The target was flagellin from Vibrio, possibly a single domain of it: MTTVTGTNSTTLFSGMEQTEQMSLSQLKAAVMHDRATETEENVRYKLVDMQQQTNEMKAINDVMQMLRNDISNINGNKDDSKGTMSAQVEQFLSDNVKGFSSENQYTRAEMQLQLDNVKAVYDNLASQGSIDMIRTNDAMSKNKNAVDAYSTIVKNDGDAKEGIIRNM

The starting design was an 83-residue minibinder: PSEEEKKELKLEIRDLLIEYLKKAVEQHKTEIEILELIVKGMQGKVSKEEFDRRYNKKMKRVDELKAEKEEILRKVAEVEAKL

Predicted complex (target, then binder):
């Protein structure tokens, strides 16, 4: 571009060199800003997923409480004593436990077995929730690292001496 | 507490920790906005008076988010005491 052909290459060349240096620094800042934005979005998506999973675990825990109450309402204390299940419990079992068939009455033993099945559904979801927590913490660390990298670039561009950047 | 009550308390703690992380990511976003403002100031695109006004407002927001996160940790401790 700058023609060294006797043009005003001293002025243009100096401006061109400064522009190129500013462009590299601006490019680095844009890269880290994009990284911070991307990692922030990833954290936000993971937090939404974690909240949904928590809501699901709460709902399953409510079903367990309802089923324990249904068992407590059985007349008689023997394994073959019969009672009814709440409609919400039956719906949950139909949706989530293979082989469940709705009946008019169930034995205490059958209802205890279904309680074990609901606990297993909860435990499987809770195990996945632990993995999701670890992954969310990893995403948060990456977000923090990107923020710190962007801060370093801004400070290195010269304004750190003016005290503009406060403890963040 | 019963097994189900302990599960409810642990899920309450999980909710609180999720809220803590939401505040943390909002703090990081606000910190990025402060850095963007600093870059604009270096470029001369913002007057000194406007820079000071925006900078102080955003720094106050960061302080508020830090205080909110500390309050969440106090609530977690209260729930943990029930276990």
């Amino acid at each position: 571009m700058t023609t060294v052909t006797g043009t005003n290459s001293t002025t243009l060349f100096s401006g061109m060199e400064q522009t190129e240096q500013m462009s590299l620094s601006q490019l680095k800042a844009a890269v880290m800003h994009d990284r911070a934005t991307e990692t922030e979005e990833n954290v936000r998506y993971k937090l939404v997923d974690m909240q949904q999973q928590t809501n699901e675990m709460k709902a399953i825990n409510d079903v367990m409480q309802m089923l324990r109450n249904d068992i407590s309402n059985i007349n008689g204390n023997k394994d073959d004593s019969k009672g009814t299940m709440s409609a919400q419990v039956e719906q949950f079992l139909s949706d989530n436990v293979k082989g469940f068939s709705s009946e008019n009455q169930y034995t205490r033993a059958e209802m205890q077995l279904q309680l074990d099945n609901v606990k297993a559904v909860y435990d499987n979801l809770a195990s996945q929730g632990s993995i999701d927590m670890i992954r969310t913490n990893d995403a948060m660390s990456k977000n923090k690292n990107a923020v710190d990298a962007y801060s370093t670039i801004v400070k290195n561009d010269g304004d750190a001496k003016e005290g503009i950047i406060r403890n963040m | 507490p019963s097994e189900e009550e302990k599960k409810e308390l642990k899920l309450e703690i999980r909710d609180l920790l999720i809220e803590y992380l939401k505040k943390a990511v909002e703090q990081h976003k606000t910190e990025i906005e402060i850095l963007e403002l600093i870059v604009k100031g270096m470029q001369g695109k913002v007057s000194k008076e406007e820079f000071d006004r925006r900078y102080n407002k955003k720094m106050k927001r960061v302080d508020e988010l830090k205080a909110e996160k500390e309050e969440i940790l106090r609530k977690v401790a209260e729930v943990e005491a029930k276990l």

The site was a long, mostly helical face of the target. Nonpolar side chains such as Leu47, Met50, Met57, Met140 and Val147 lay among charged ones such as Glu40, Arg44, Lys58 and Arg68. The binder laid its first helix along this face, with its second helix reaching one end. All structures and binding effects described here were predicted by computer rather than measured in a laboratory. Each round made one edit to the parent sequence, meaning the best design up to that point.

Round 1 made the edit V25Y in the binder's first helix, where Val25 nestled against the target's Glu40, Val43 and Arg44. The variant was predicted to bind far less avidly than the parent sequence. No reliable bound arrangement emerged, suggesting that tyrosine's ring was too bulky for the space valine had filled.

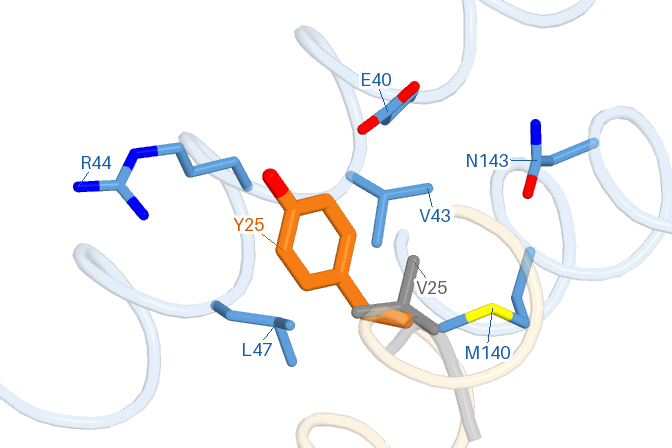
V25Y near the target's Glu40, Val43, Arg44 and Met140, with the old side chain gray, the new one orange and target residues blue. Each close-up shows one of several predicted models, with close polar atoms joined by dashes; the text goes by what most predictions agree on, which may be fewer bonds.

Round 2 tried M59I in the second helix, where Met59 only grazed the target's Asn167. Computed affinity turned out about the same. Ile59 made no lasting contact. Elsewhere, the binder's Arg14 gained a hydrogen bond to the backbone of target Met50, while its Asp15 lost one to Gln51. Position 59 seemed too peripheral to matter much.

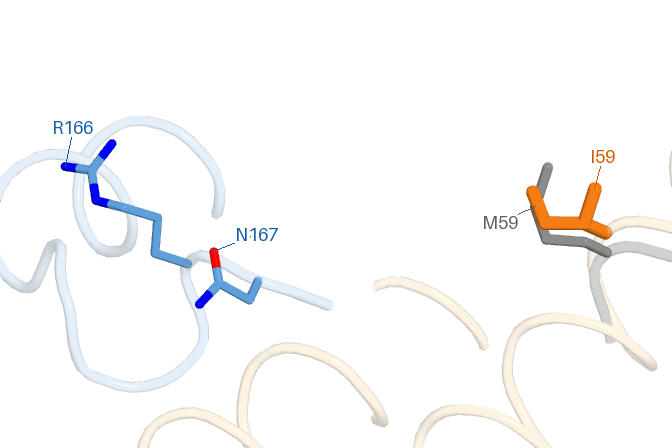
M59I beside the target's Arg166 and Asn167.

Round 3 introduced E26R in the first helix, where Glu26 formed a salt bridge with the target's Arg44. With this edit, the binder was expected to grip far more loosely than the parent sequence. The complex could not be modelled with confidence. Reversing the charge probably replaced an attraction with repulsion between arginines.

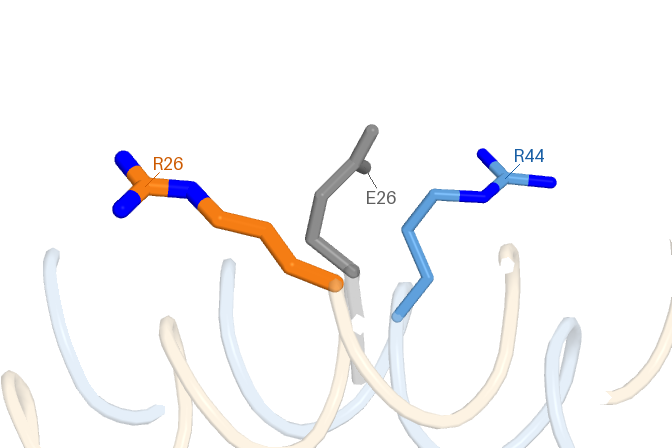
E26R with the target's Arg44.

Round 4 tested E26Q, replacing the same partner of Arg44 with a neutral side chain of similar shape. The predicted verdict for binding was severe impairment. Again there was no trustworthy placement on the target. Glutamine would not repel arginine, so the negative charge itself appeared to be what counted.

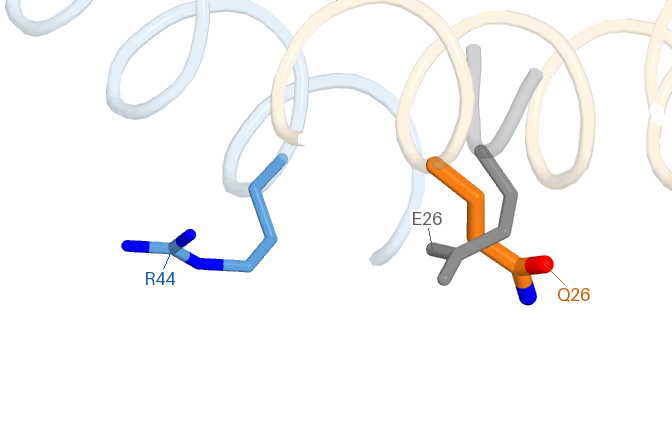
E26Q with the target's Arg44.

Round 5 made Q43M near the end of the first helix, where Gln43 had no persistent contact with the target. The variant was predicted to bind more avidly, and it became the parent sequence. Met43 made no regular contact either. The binder's Arg14 gained the hydrogen bond to Met50's backbone, but that had also appeared with M59I without a net benefit, so the contacts left this gain unexplained.

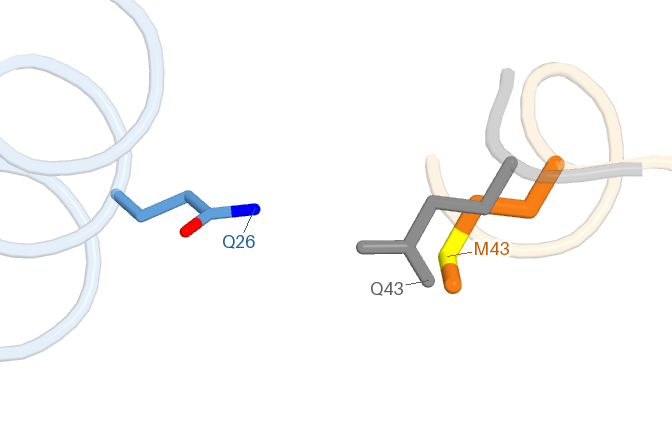
Q43M with the target's Gln26.

Round 6 tried E3I at the start of the first helix, where Glu3 did not consistently touch the target. Modelled affinity was essentially unchanged. Ile3 also stayed clear, and the neighbouring Glu4 lost contact with the target's Gln65. A nonpolar side chain presumably offered little without a surface to rest against.

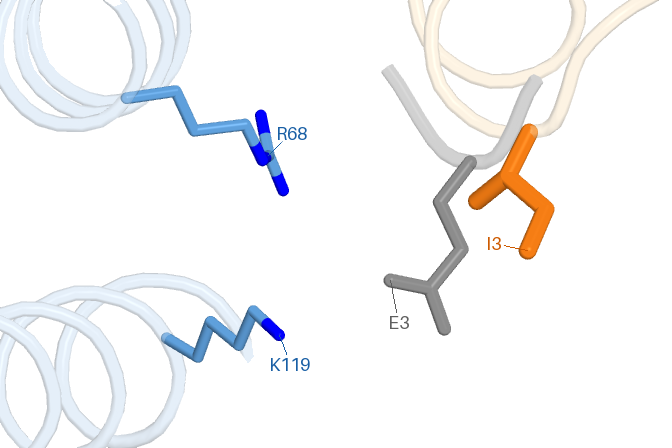
E3I near the target's Arg68 and Lys119.

Round 7 introduced V25M. In this parent sequence, Val25 touched the target's Glu40, Val43, Arg44 and Met140. Once the edit was made, the binder was predicted to hold the target more loosely. Met25 kept the other contacts but lost Arg44, and the binder's Glu36 no longer rested on His33. Together with the tyrosine result, this suggested a snug space that accommodated a flexible chain better than a ring, but suited compact valine best.

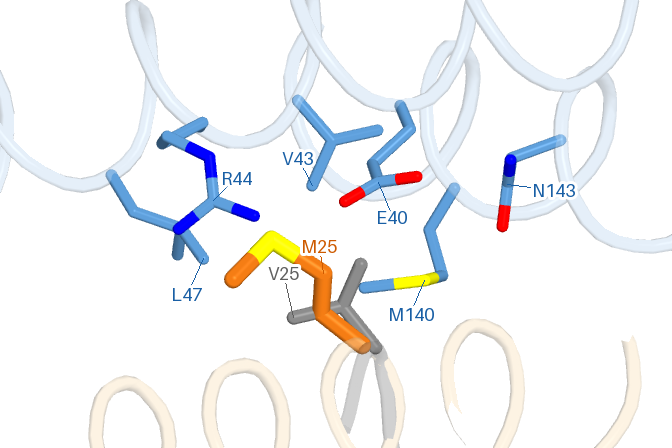
V25M among the target's Glu40, Val43, Arg44 and Met140.

Round 8 applied E26R to the parent sequence carrying Met43, in which Glu26 still paired with the target's Arg44. The computed verdict was a large loss of binding. As before, no dependable complex emerged, consistent with a need for negative charge opposite Arg44.

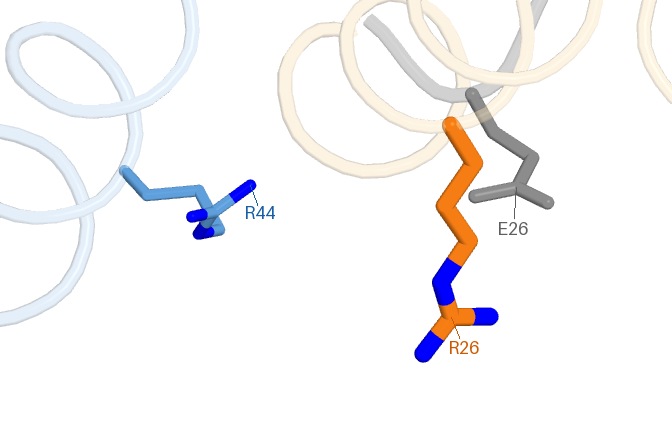
E26R opposite the target's Arg44.

Round 9 tested L11I in the first helix, where Leu11 lay against the target's Met57 and Lys58. The variant was expected to bind about as well as the parent sequence. Ile11 kept both contacts, although the binder's Glu4 lost touch with Gln65. Either isomer apparently could cover the methionine and the hydrocarbon stem of the lysine.

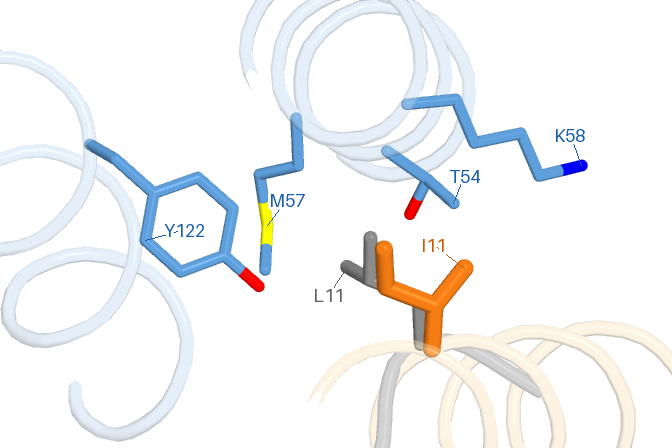
L11I with the target's Thr54, Met57, Lys58 and Tyr122.

Round 10 made L17N in the first helix, where Leu17 leaned on the target's Met133. Predicted affinity turned out much higher, and this variant became the parent sequence. Asn17 still touched Met133, while the binder's Glu4 lost contact with Gln65 and its Lys7 with Asn61. A smaller, polar side chain may have let the helix sit more comfortably, but the contacts did not account for so large a gain.

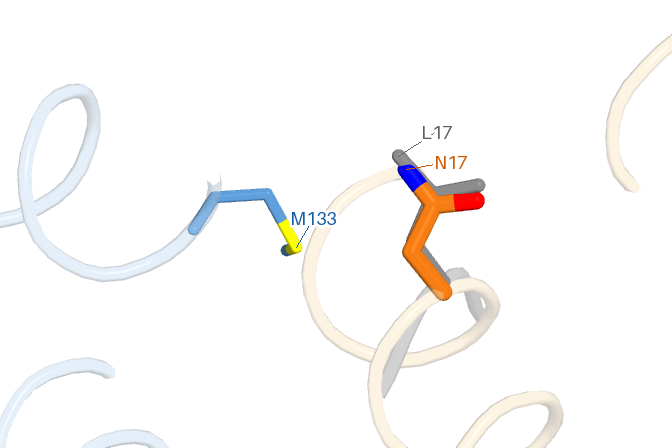
L17N beside the target's Met133.

Round 11 tried I32L in the first helix, where Ile32 fitted against the target's Ala36, Val147 and Tyr150. The edited binder was modelled as gripping about as tightly as the parent sequence. Leu32 kept Ala36 and Tyr150 but traded Val147 for His33. Moving the side chain's branch seemed to redistribute the packing without improving it.

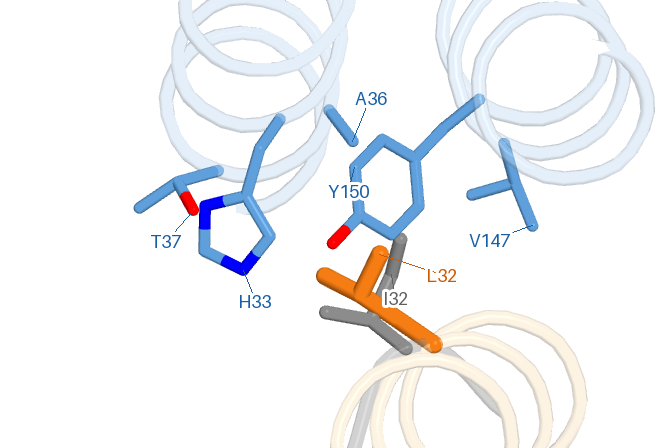
I32L among the target's His33, Ala36, Val147 and Tyr150.

Round 12 introduced K22R in the first helix, where Lys22 lightly brushed the target's Leu47 and Gln51. The predicted verdict for binding was no real change. Arg22 formed a hydrogen bond to Gln51. Such a bond can add little when it merely replaces bonds to water, which may have been the case here.

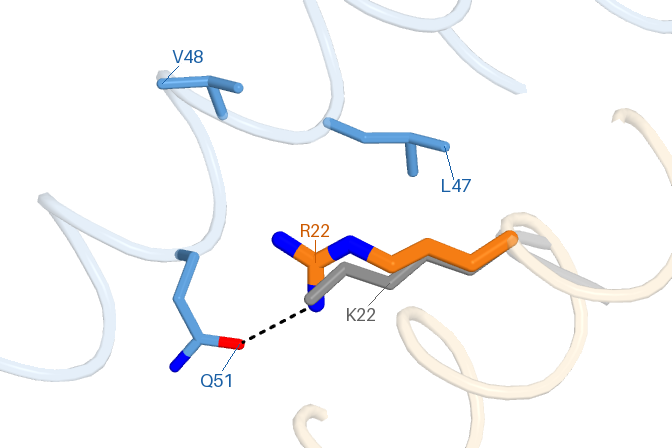
K22R near the target's Leu47, Val48 and Gln51.

Round 13 tested K48R in the second helix, where Lys48 rested on Asn167 and Met168 at the target's tail. The variant was predicted to bind about as avidly as the parent sequence. Arg48 kept no stable hold on the target, implying that these contacts had contributed little.

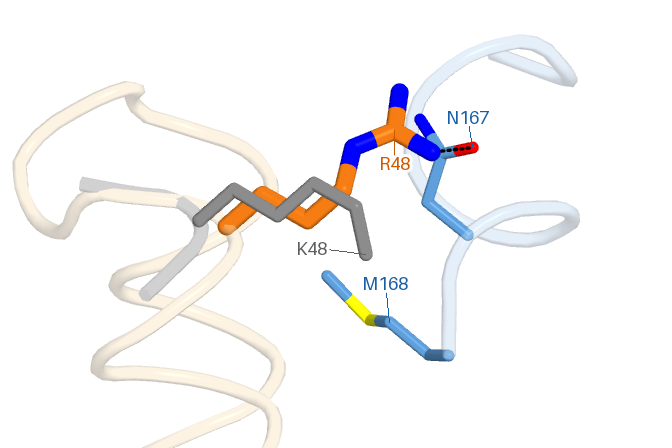
K48R beside the target's Asn167 and Met168.

Round 14 made R14Y in the first helix. Arg14 hydrogen-bonded to the target's Gln53 and Thr54 and to the backbones of Met50 and Gly129, and it lay against Thr54, Met57 and Gly129. Computed affinity turned out far lower. The binder shifted on the target, and Tyr14 met Met22 instead. The binder's His28 gained contact with Val147, but Glu4 lost its packing and salt bridge with Arg68, and Lys7 left Tyr122. Tyrosine probably could not reproduce the network of hydrogen bonds through which arginine held the helix in register.

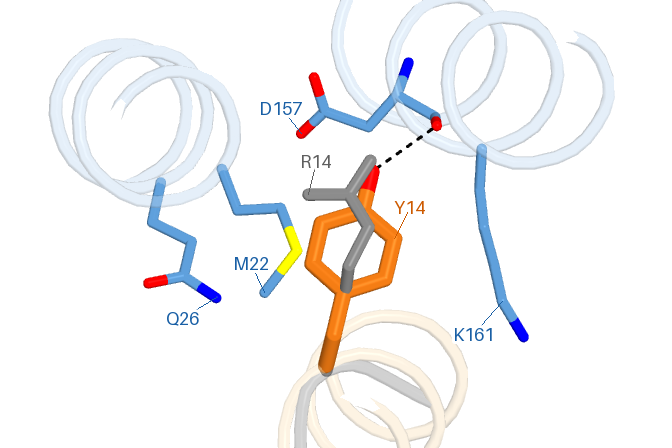
R14Y, with the old binder laid onto the new pose, near the target's Met22, Gln26, Asp157 and Lys161.

Round 15 tried F51H in the second helix, where Phe51 made no sustained target contact in this parent sequence. With the edit in place, the expected grip was about as tight as before. His51 likewise stayed off the target, so the ring's polarity seemed to matter little to the interface.

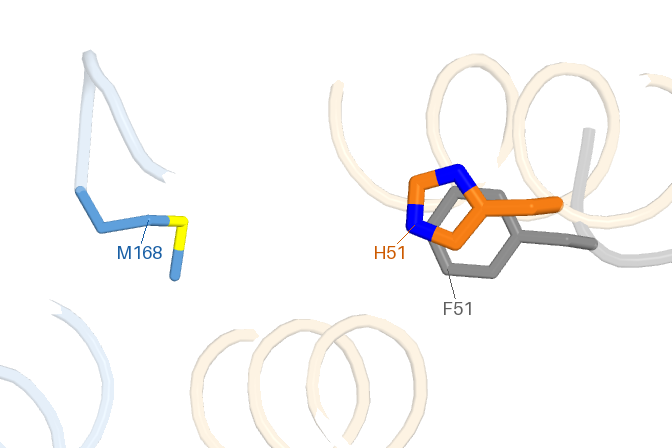
F51H near the target's Met168.

Round 16 introduced L35F in the first helix, where Leu35 sat against the target's Tyr150, Ser151 and Val154. The modelled verdict for binding was little or no change. Phe35 kept those contacts and reached Met168, while the binder's Arg14 lost its hydrogen bond to Gln53. This patch apparently had room for a ring, but the extra contact brought no net benefit.

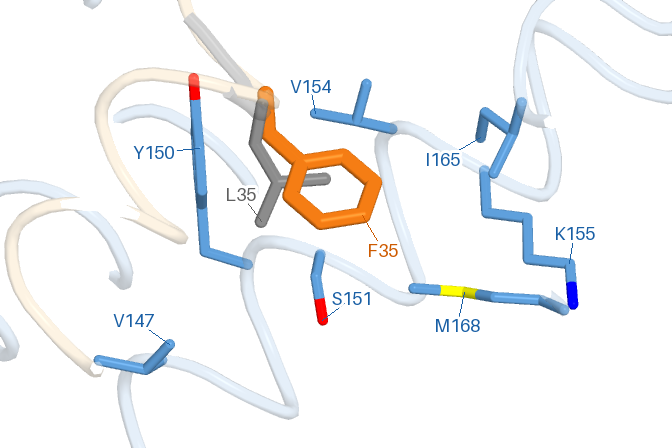
L35F among the target's Tyr150, Ser151, Val154 and Met168.

Round 17 tested M42S late in the first helix, where Met42 touched the target's Lys161. The variant was expected to bind about as well as the parent sequence. The short Ser42 no longer reliably reached the target, suggesting that this contact at the rim was dispensable.

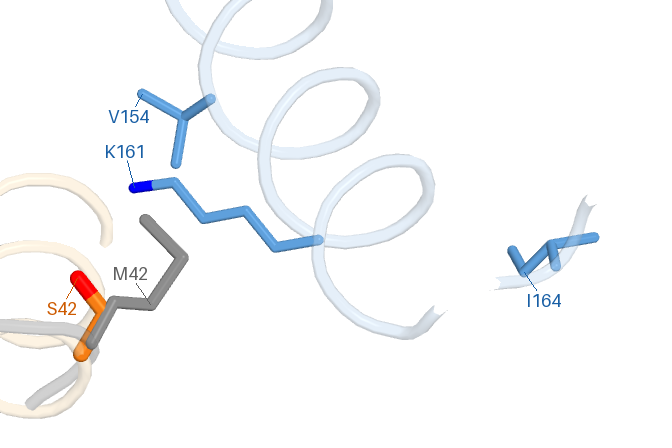
M42S near the target's Val154, Lys161 and Ile164.

Round 18 made E31P within the first helix, where Glu31 only skimmed the target's Val147. Predicted affinity turned out much lower. Pro31 pressed against Val147, but the binder lost the Glu26 salt bridge to Arg44, the packing of Ile32 on Ala36 and that of Glu36 on His33. Proline cannot donate a backbone hydrogen bond, so it probably distorted the helix and displaced residues on both sides.

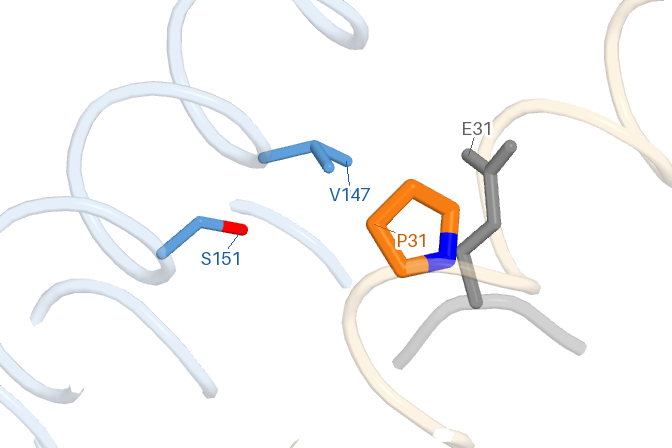
E31P beside the target's Val147 and Ser151.

The best design was the one from round 10, which carried Q43M and L17N. It had a confidently modelled interface and was predicted to bind far better than the starting design: PSEEEKKELKLEIRDLNIEYLKKAVEQHKTEIEILELIVKGMMGKVSKEEFDRRYNKKMKRVDELKAEKEEILRKVAEVEAKL

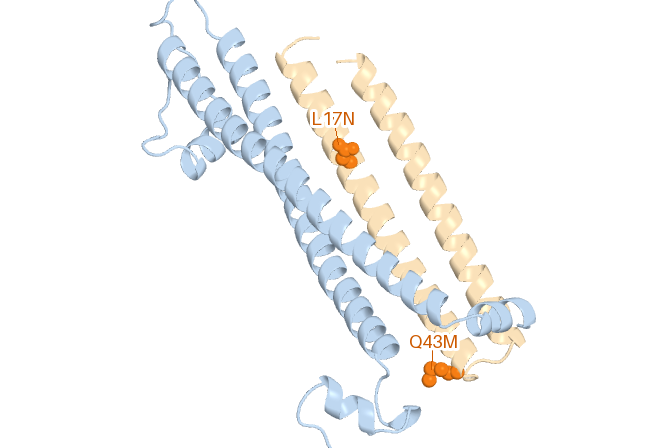
The whole final complex, with the target pale blue, the binder pale orange and the side chains that differ from the start as orange spheres.

Overall, the predictions favored an unbroken first helix with a few specific anchors. Binder position 14 called for arginine, bonding to the target around Met50, Gln53, Thr54 and Gly129. Position 26 called for a negative charge opposite Arg44, and position 25 for a compact nonpolar residue such as valine. Asparagine was preferred to leucine at 17 and methionine to glutamine at 43, though for reasons that remained unclear.

Binder positions 11, 32 and 35 supplied nonpolar packing and tolerated the similar side chains tried, while edits at 3, 22, 42, 48, 51 and 59 made little predicted difference. The binder's Ile18 and Leu21 covered the target's Met50, Leu47 and Met140, and its Glu4 and Asp15 paired with Arg68 and Lys58, but none of these positions was tested. The changes to avoid, according to the predictions, were added bulk at 25, a neutral or positive residue at 26, tyrosine in place of Arg14, and proline in the middle of the binding helix.